Target, an SMI1/KNR4 family protein from Corallococcus: MTAKVFDEYGVWEPDVEAALRTLGPVLGIPFNAHYSDYLGGDYYRASYQGGEVAIRPNYLYFTKSWAAEEHREFSTLLFVSGIADPDGLRQLLQERCGSRVVWLKRVSVEKNRKSEVIFKLNGHSA

Starting minibinder: SREARLKMLIALIYLIGRRLLGPLADEVLDAVKERARRYRGDDPEEMTRVLLEAVAEAAEGFPDYMRRKARRLMREVREEVRRRRQ

This is the structural model for those sequences.
């Protein structure tokens, strides 16, 4: 494996607990609770397909910033890092969650090449 | 306080790191938090140096161009720390 893919999704749920209730059954994996002032407070992480998924607040209160700056309309985000089948997960989320989960951005990072933004949803919803 | 200064440094590293390193900033945050947990001093200059050493160590496994961005991250953090001291 020479490239690592990072996906960001917006989740139309008011907080990480609600997002966990929606996403947990879909992914069928055990999430562990975590806390970080730097990541907006309470959040959840799980191992998935050799990589990681995380359900996190968008607003980072300690620095008064947004993790997905161009998409402040989402209260919660799903981060997907380095999984074996990122396209398969995107399809699963589309099928099971529909418009509740919105693909925002994909970045690919390779050892000897510049990182590449593969996909970026423009922030025009407001 | 020493705890407040550590937290502010970690926050600056992550804020600037997200802009420069994108998703790799999370790996840097994990490394810096772990190093901060072990830090027992109270000298602001040493504190900055120690946390930025953790940035450099985390970046050793990054692609070459991302290692260059990690070095830029370290410079920008130093500049921001100076700016905040007035």
């Amino acid at each position: 494996m020479t490239a690592k893919v990072f996906d960001e999704y917006g989740v139309w749920e008011p907080d990480v607990e609600a997002a966990l209730r929606t996403l947990g059954p879909v992914l069928g994996i055990p999430f562990n609770a975590h806390y970080s002032d730097y990541l907006g407070g309470d959040y959840y992480r799980a191992s998935y397909q050799g990589g990681e998924v995380a359900i996190r607040p968008n607003y980072l209160y300690f620095t008064k910033s947004w993790a997905a700056e161009e998409h402040r309309e989402f209260s919660t985000l799903l981060f997907v890092s380095g999984i074996a089948d990122p396209d398969g997960l995107r399809q699963l989320l589309q099928e099971r969650c529909g418009s509740r989960v919105v693909w925002l951005k994909r970045v690919s990072v390779e050892k000897n090449r510049k990182s590449e933004v593969i996909f970026k949803l423009n922030g025009h919803s407001a | 306080s020493r705890e407040a200064r550590l937290k502010m440094l970690i926050a600056l590293i992550y804020l600037i790191g997200r802009r420069l390193l994108g998703p790799l900033a999370d790996e840097v945050l994990d490394a810096v938090k772990e190093r901060a947990r072990r830090y027992r001093g109270d000298d602001p200059e040493e504190m900055t140096r120690v946390l930025l050493e953790a940035v450099a160590e985390a970046a050793e496994g990054f692609p070459d161009y991302m290692r260059r961005k990690a070095r830029r991250l370290m410079r920008e953090v130093r500049e921001e720390v100076r700016r905040r001291r007035q």

All structures and outcomes below were computed, not measured, with each design judged at its predicted interface.

## Design 1

With p.Arg18Tyr and p.Pro23Ala, predicted affinity fell sharply. In the parent sequence, Arg18 on helix 1 hydrogen-bonded to target Ser65 and the Trp66 backbone, while Pro23 on helix 2 rested against target Phe6 and Val107. The variant could not be placed reliably, and either mutation could have been responsible.

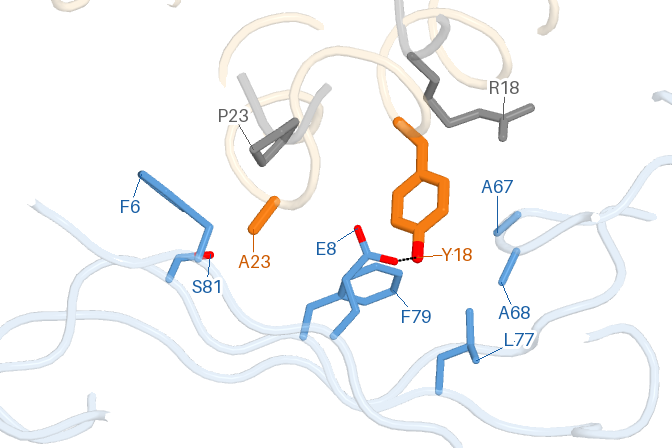
Mutations p.Arg18Tyr and p.Pro23Ala with target Phe6, Ala67 and Phe79, showing old side chains in gray, new ones in orange and target residues in blue. In every panel, a dashed line is a polar contact in that particular model; the text goes by what most predictions agree on, which may be fewer bonds.

## Design 2

The predicted effect of p.Pro63Asp with p.Tyr65Lys was strongly negative. Binder loop residue Pro63 had lain against target Val109, Glu110 and Lys111. Tyr65, on helix 4, had covered target Arg113 to Ser115 and hydrogen-bonded to Ser115. No dependable pose emerged, perhaps because flexible, charged side chains made poor substitutes for the rings.

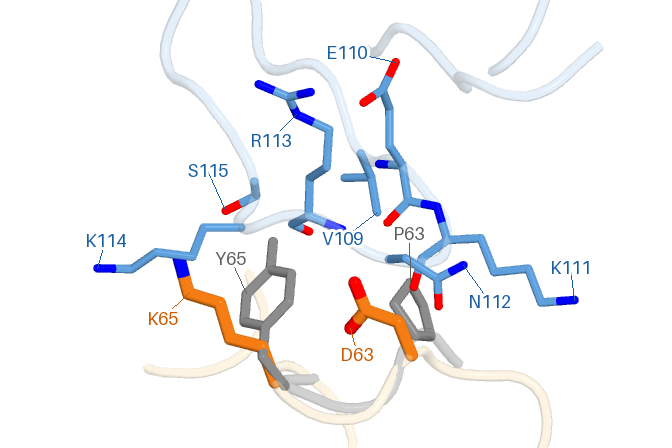
Mutations p.Pro63Asp and p.Tyr65Lys overlaid on the parent's pose, beside target Val109 to Ser115.

## Design 3

Combining p.Leu29Met and p.Pro63Gln gave much lower predicted affinity and an uncertain binding mode. Leu29 on binder helix 2 had nestled against target Tyr38 and Leu39. Methionine kept that position nonpolar but was more flexible, and glutamine removed the backbone restraint of Pro63. Either may have loosened the fit.

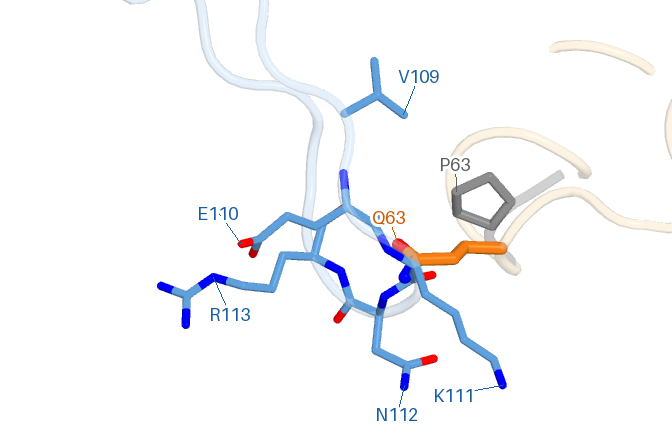
Mutation p.Pro63Gln superposed on the parent's pose, near target Val109 to Arg113.

## Design 4

The pair p.Asp26Ser and p.Tyr65Gln came out far behind in the prediction. Serine could not reproduce the salt bridge from binder Asp26, on helix 2, to target Arg56, and glutamine lacked the flat face that Tyr65 had laid along target Arg113 to Ser115. Both were plausible costs, though the complex was too uncertain to confirm them.

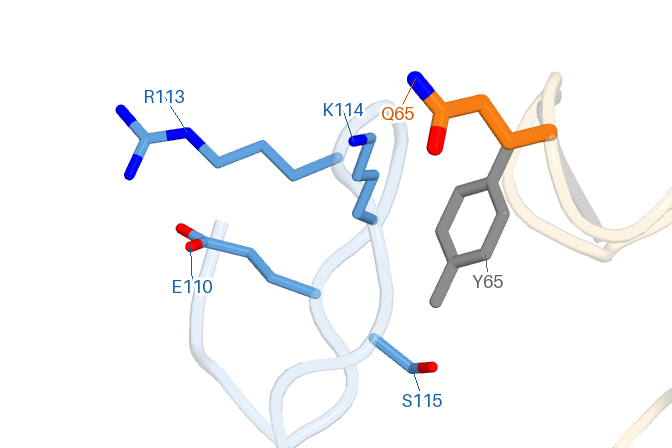
Mutation p.Tyr65Gln with target Arg113, Lys114 and Ser115.

## Design 5

After p.Lys7Glu and p.Asp30Asn, predicted affinity dropped steeply and the pose became unreliable. Lys7 on binder helix 1 had formed a salt bridge with target Asp37 and leaned on target Tyr38 and Phe62, whereas Asp30 on helix 2 only grazed target Arg45. The charge reversal, likely to repel Asp37, was the stronger suspect.

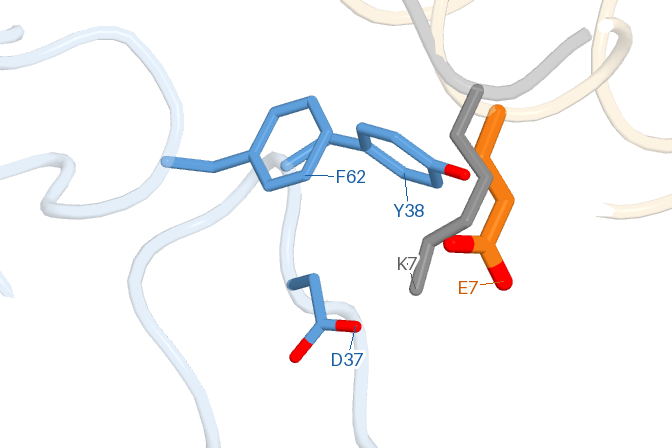
Mutation p.Lys7Glu with target Asp37, Tyr38 and Phe62.

## Design 6

For p.Asp26Glu with p.Asp64Tyr, predicted affinity was lower, and no clear pose was found. Glutamate kept the binder charge that had paired with target Arg56, but its extra length may have spoiled the geometry. Alternatively, tyrosine may have been too bulky on helix 4, where Asp64 had just brushed target Lys111.

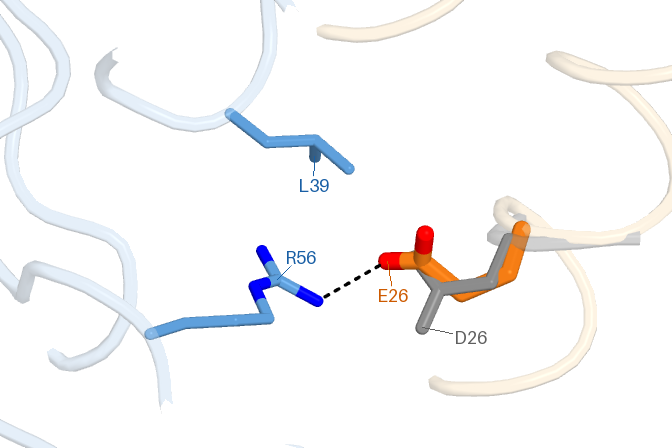
Mutation p.Asp26Glu with target Leu39 and Arg56.

## Design 7

Mutations p.Lys33Arg and p.Pro63Arg had a large negative predicted effect, leaving the binder's position unresolved. Lys33 on helix 2 had lain against target Tyr38, and arginine preserved its charge. The swap at binder position 63 was more drastic, putting a long positive side chain by a target segment rich in lysine and arginine.

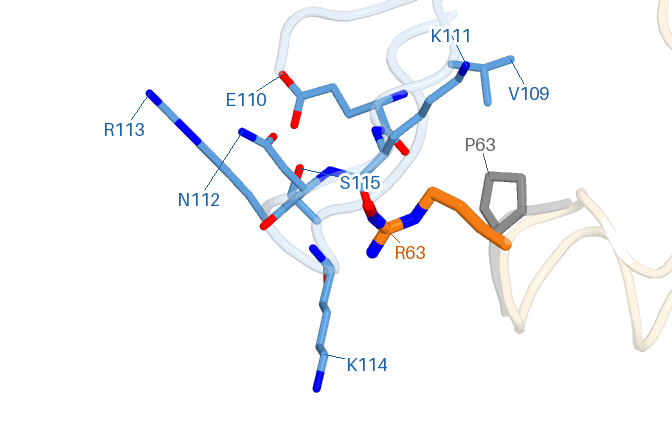
Mutation p.Pro63Arg with target Val109 to Ser115.

## Design 8

With p.Met8Arg and p.Met74Arg, predicted affinity rose. These binder positions, on helices 1 and 4, made no lasting contact with the target before or after, and binder Tyr65 even lost a hydrogen bond to target Ser115. The contacts therefore did not explain the gain. Both mutations were carried into the parent sequence.

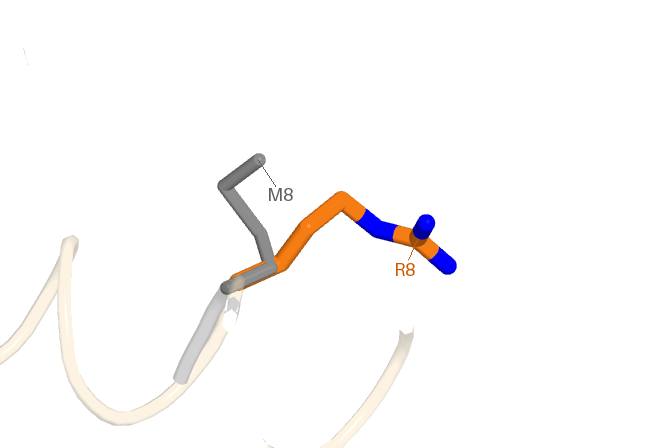
Mutation p.Met8Arg, with no target residue near enough to show.

## Design 9

The design carrying p.Phe62Leu and p.Arg84Ile came out behind in the prediction. Neither binder site, in the loop and on helix 4 respectively, touched the target consistently in either version. However, binder Pro63 lost its contact with target Val109, suggesting that the neighboring phenylalanine had helped to position the loop.

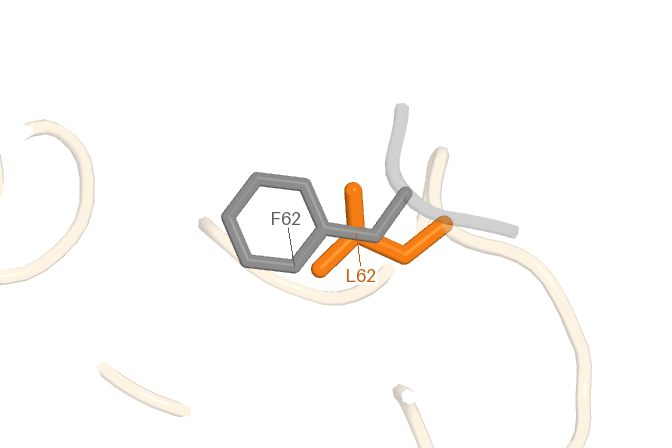
Mutation p.Phe62Leu, with no target residue in drawing range.

## Design 10

Together, p.Lys7Glu and p.Ala58Leu lowered predicted affinity greatly, and no trustworthy complex was obtained. Binder Ala58 on helix 3 had no regular target partner, while Lys7 had paired with target Asp37. This repeated design 5 with a different companion mutation, strengthening the inference that an acid at position 7 was unfavorable.

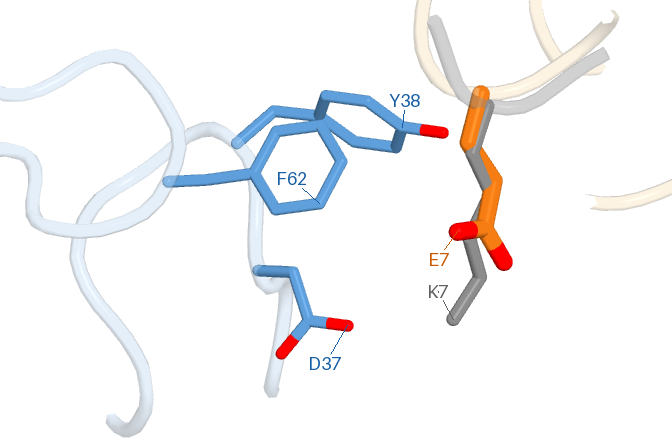
Mutation p.Lys7Glu beside target Asp37, Tyr38 and Phe62.

## Design 11

The predicted effect of p.Asp30Ile with p.Lys33Glu was strongly positive. Binder Ile30 only skimmed target Arg45, as aspartate had. Glu33 kept the contact with target Tyr38 and added a hydrogen bond to target Ser36, suggesting that a carboxylate acceptor suited this spot. Elsewhere, binder Arg18 exchanged its bond to target Ser65 for one to the Ala67 backbone. Neither mutation was tested alone, and both joined the parent sequence.

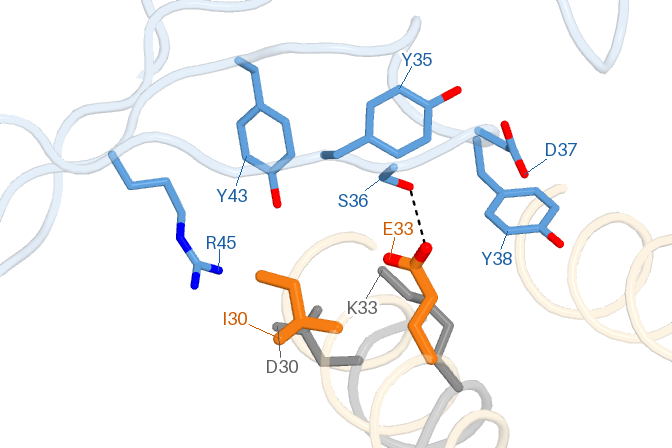
Mutations p.Lys33Glu and p.Asp30Ile with target Ser36, Tyr38 and Arg45.

## Design 12

Predicted affinity fell with p.Glu34Asp and p.Phe62Leu. Binder position 34, on helix 2, and loop position 62 both remained without stable target contacts, so the interface offered no direct explanation. Since p.Phe62Leu also featured in design 9, the phenylalanine may have been supporting the binder's own shape.

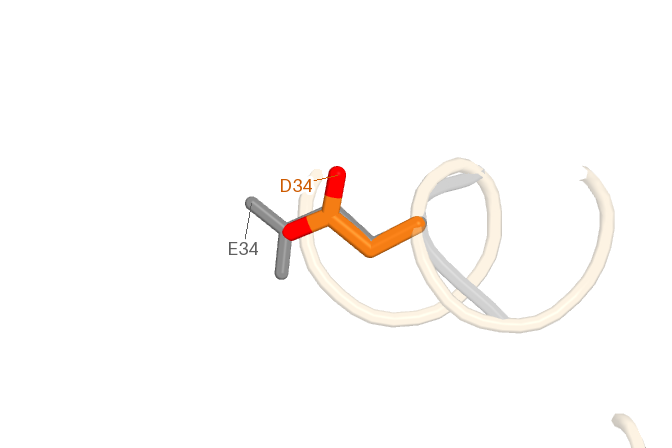
Mutation p.Glu34Asp, with no target residue close enough to appear.

## Design 13

Introducing p.Arg18Lys and p.Asp64Ala left predicted affinity about the same, and the parent sequence was retained. Binder Lys18 lost the hydrogen bonds to the backbone of target Trp66 and Ala67 and merely brushed target Leu60. Ala64 grazed target Lys111, where aspartate had also reached Asn112. Those bonds of Arg18 thus seemed dispensable when a long, positive side chain remained, unless alanine offset their loss.

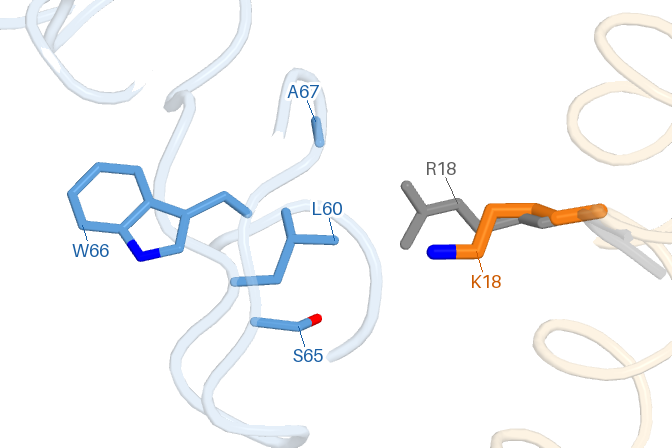
Mutation p.Arg18Lys with target Leu60, Ser65, Trp66 and Ala67.

## Design 14

With p.Arg18Ala and p.Glu33Arg, the design finished far behind in the prediction, without a credible pose. Alanine had neither the reach nor the charge of binder Arg18. Arginine at binder position 33 reversed the charge and could not accept a hydrogen bond from target Ser36 as glutamate could.

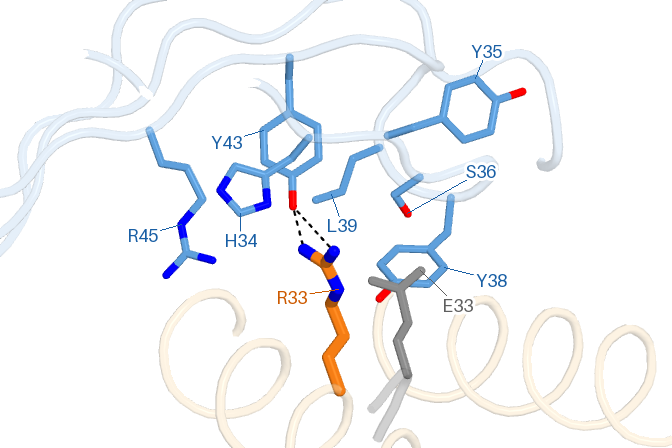
Mutation p.Glu33Arg with target Ser36, Tyr38 and Arg45.

## Design 15

Predicted affinity was far lower for p.Pro23Ala with p.Glu33Met, and the docking was indeterminate. Methionine might still have covered target Tyr38, but lacked the carboxylate that had engaged Ser36. As in design 1, alanine also offered less surface than binder Pro23 to target Phe6 and Val107.

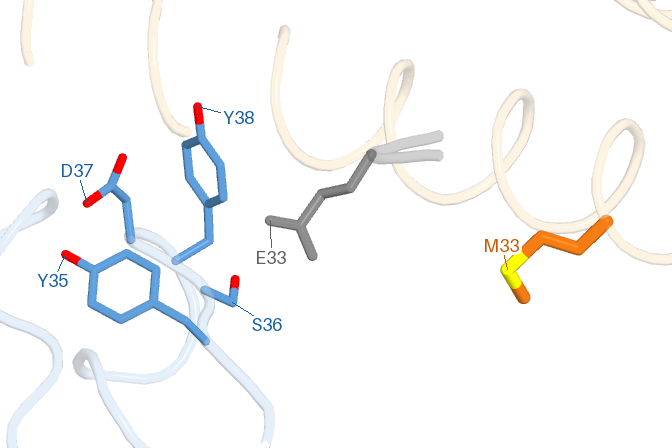
Mutation p.Glu33Met placed on the parent's pose, with target Tyr35 to Tyr38.

## Design 16

Mutations p.Lys7Tyr and p.Arg18Asn caused a large fall in predicted affinity. Binder Tyr7 still lay against target Tyr38 and Phe62 and made a backbone hydrogen bond to Tyr38, but the Asp37 salt bridge was gone. Asn18 held no target contact. Binder Ala11 also lost target Tyr38 and Phe62, and binder Tyr14 lost target Leu39, suggesting that helix 1 had shifted. New contacts from binder Tyr65 to target Asn112 and binder Met66 to target Val109 did not compensate.

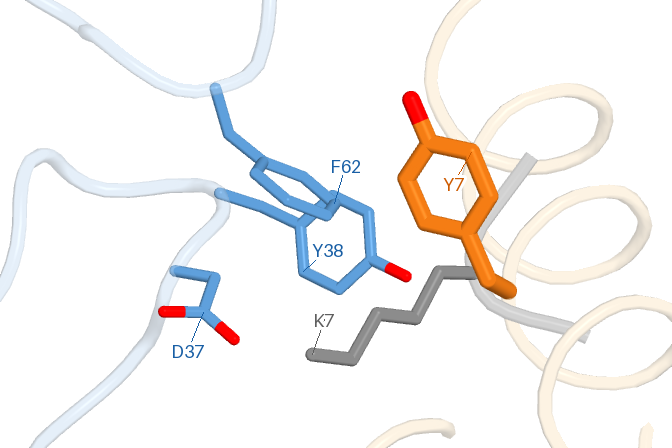
Mutation p.Lys7Tyr with target Asp37, Tyr38 and Phe62.

## Design 17

For p.Tyr14Ser with p.Leu29Asp, the predicted effect was heavily negative. Binder Tyr14 on helix 1 and Leu29 on helix 2 had both pressed against target Leu39, with Leu29 also meeting Tyr38. The variant had no convincing pose, probably because a small hydroxyl group and a charge could not cover this hydrophobic patch.

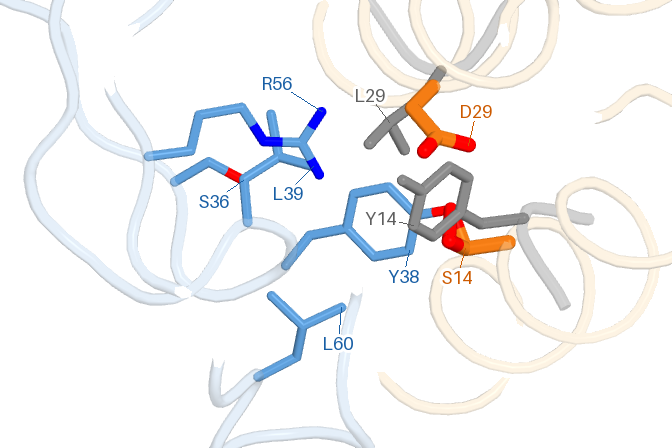
Mutations p.Leu29Asp and p.Tyr14Ser with target Tyr38, Leu39 and Arg56.

## Design 18

Pairing p.Arg18Ile with p.Pro63Ala sent predicted affinity sharply down. Binder Ile18 no longer engaged target Trp66 and Ala67, and Ala63 lost proline's contacts with target Glu110 and Lys111. Binder Ile30 settled against target Arg45 and binder Phe62 against target Lys4, which suggested a shifted pose but did not make up the loss.

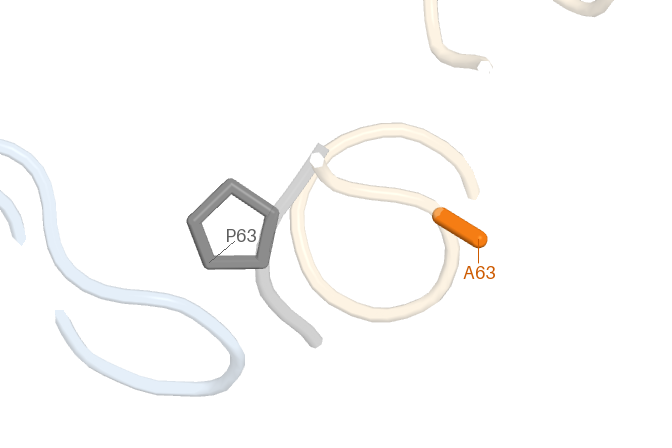
Mutation p.Pro63Ala, with the parent binder overlaid on the new pose and no target residue near enough to draw.

## What the predictions favored

Design 11 was the best overall, carrying p.Met8Arg, p.Asp30Ile, p.Lys33Glu and p.Met74Arg. Its predicted affinity was far higher than that of the starting sequence, and its interface was modelled with confidence.

Final sequence: SREARLKRLIALIYLIGRRLLGPLADEVLIAVEERARRYRGDDPEEMTRVLLEAVAEAAEGFPDYMRRKARRLRREVREEVRRRRQ

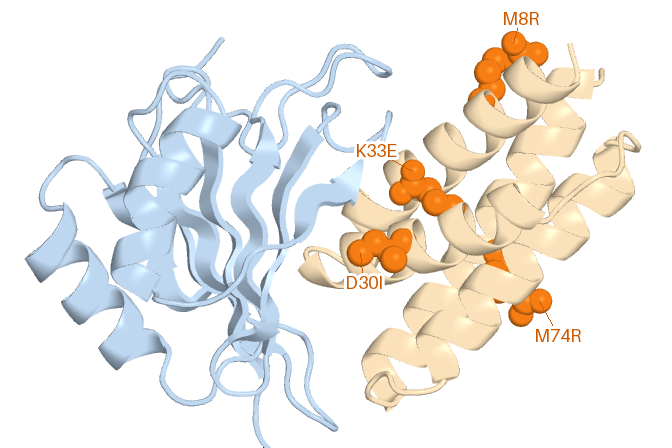
The final complex, with the target in pale blue, the binder in pale orange and side chains differing from the start as orange spheres.

Because mutations came in pairs, preferences at single positions remained inferences. The predictions favored nonpolar cover for target Tyr38, Leu39 and Phe62, supplied by binder Ile10, Ala11, Tyr14, Leu29 and the stem of Lys7. Around this patch they favored complementary polar groups: binder Lys7 for target Asp37, Asp26 for target Arg56, Glu27 for target Lys4 and Glu33 for target Ser36. Binder position 18, near target Trp66 and Ala67, did best with arginine or lysine.

Further contacts came from binder Pro23 against target Phe6 and Val107, Leu24 against target Phe6, Pro63 against target Glu110 and Lys111, and Tyr65 against target Arg113 and Lys114. The predictions also favored arginines at binder positions 8 and 74 and phenylalanine at 62, despite their lack of steady target contacts, along with Ile30 as introduced beside Glu33.

The changes to avoid, judging by the predictions, were an acid or tyrosine at binder position 7, an uncharged residue at 18, small or charged replacements for Tyr14 and Leu29, and the loss of Asp26, Glu33, Tyr65 or either interface proline.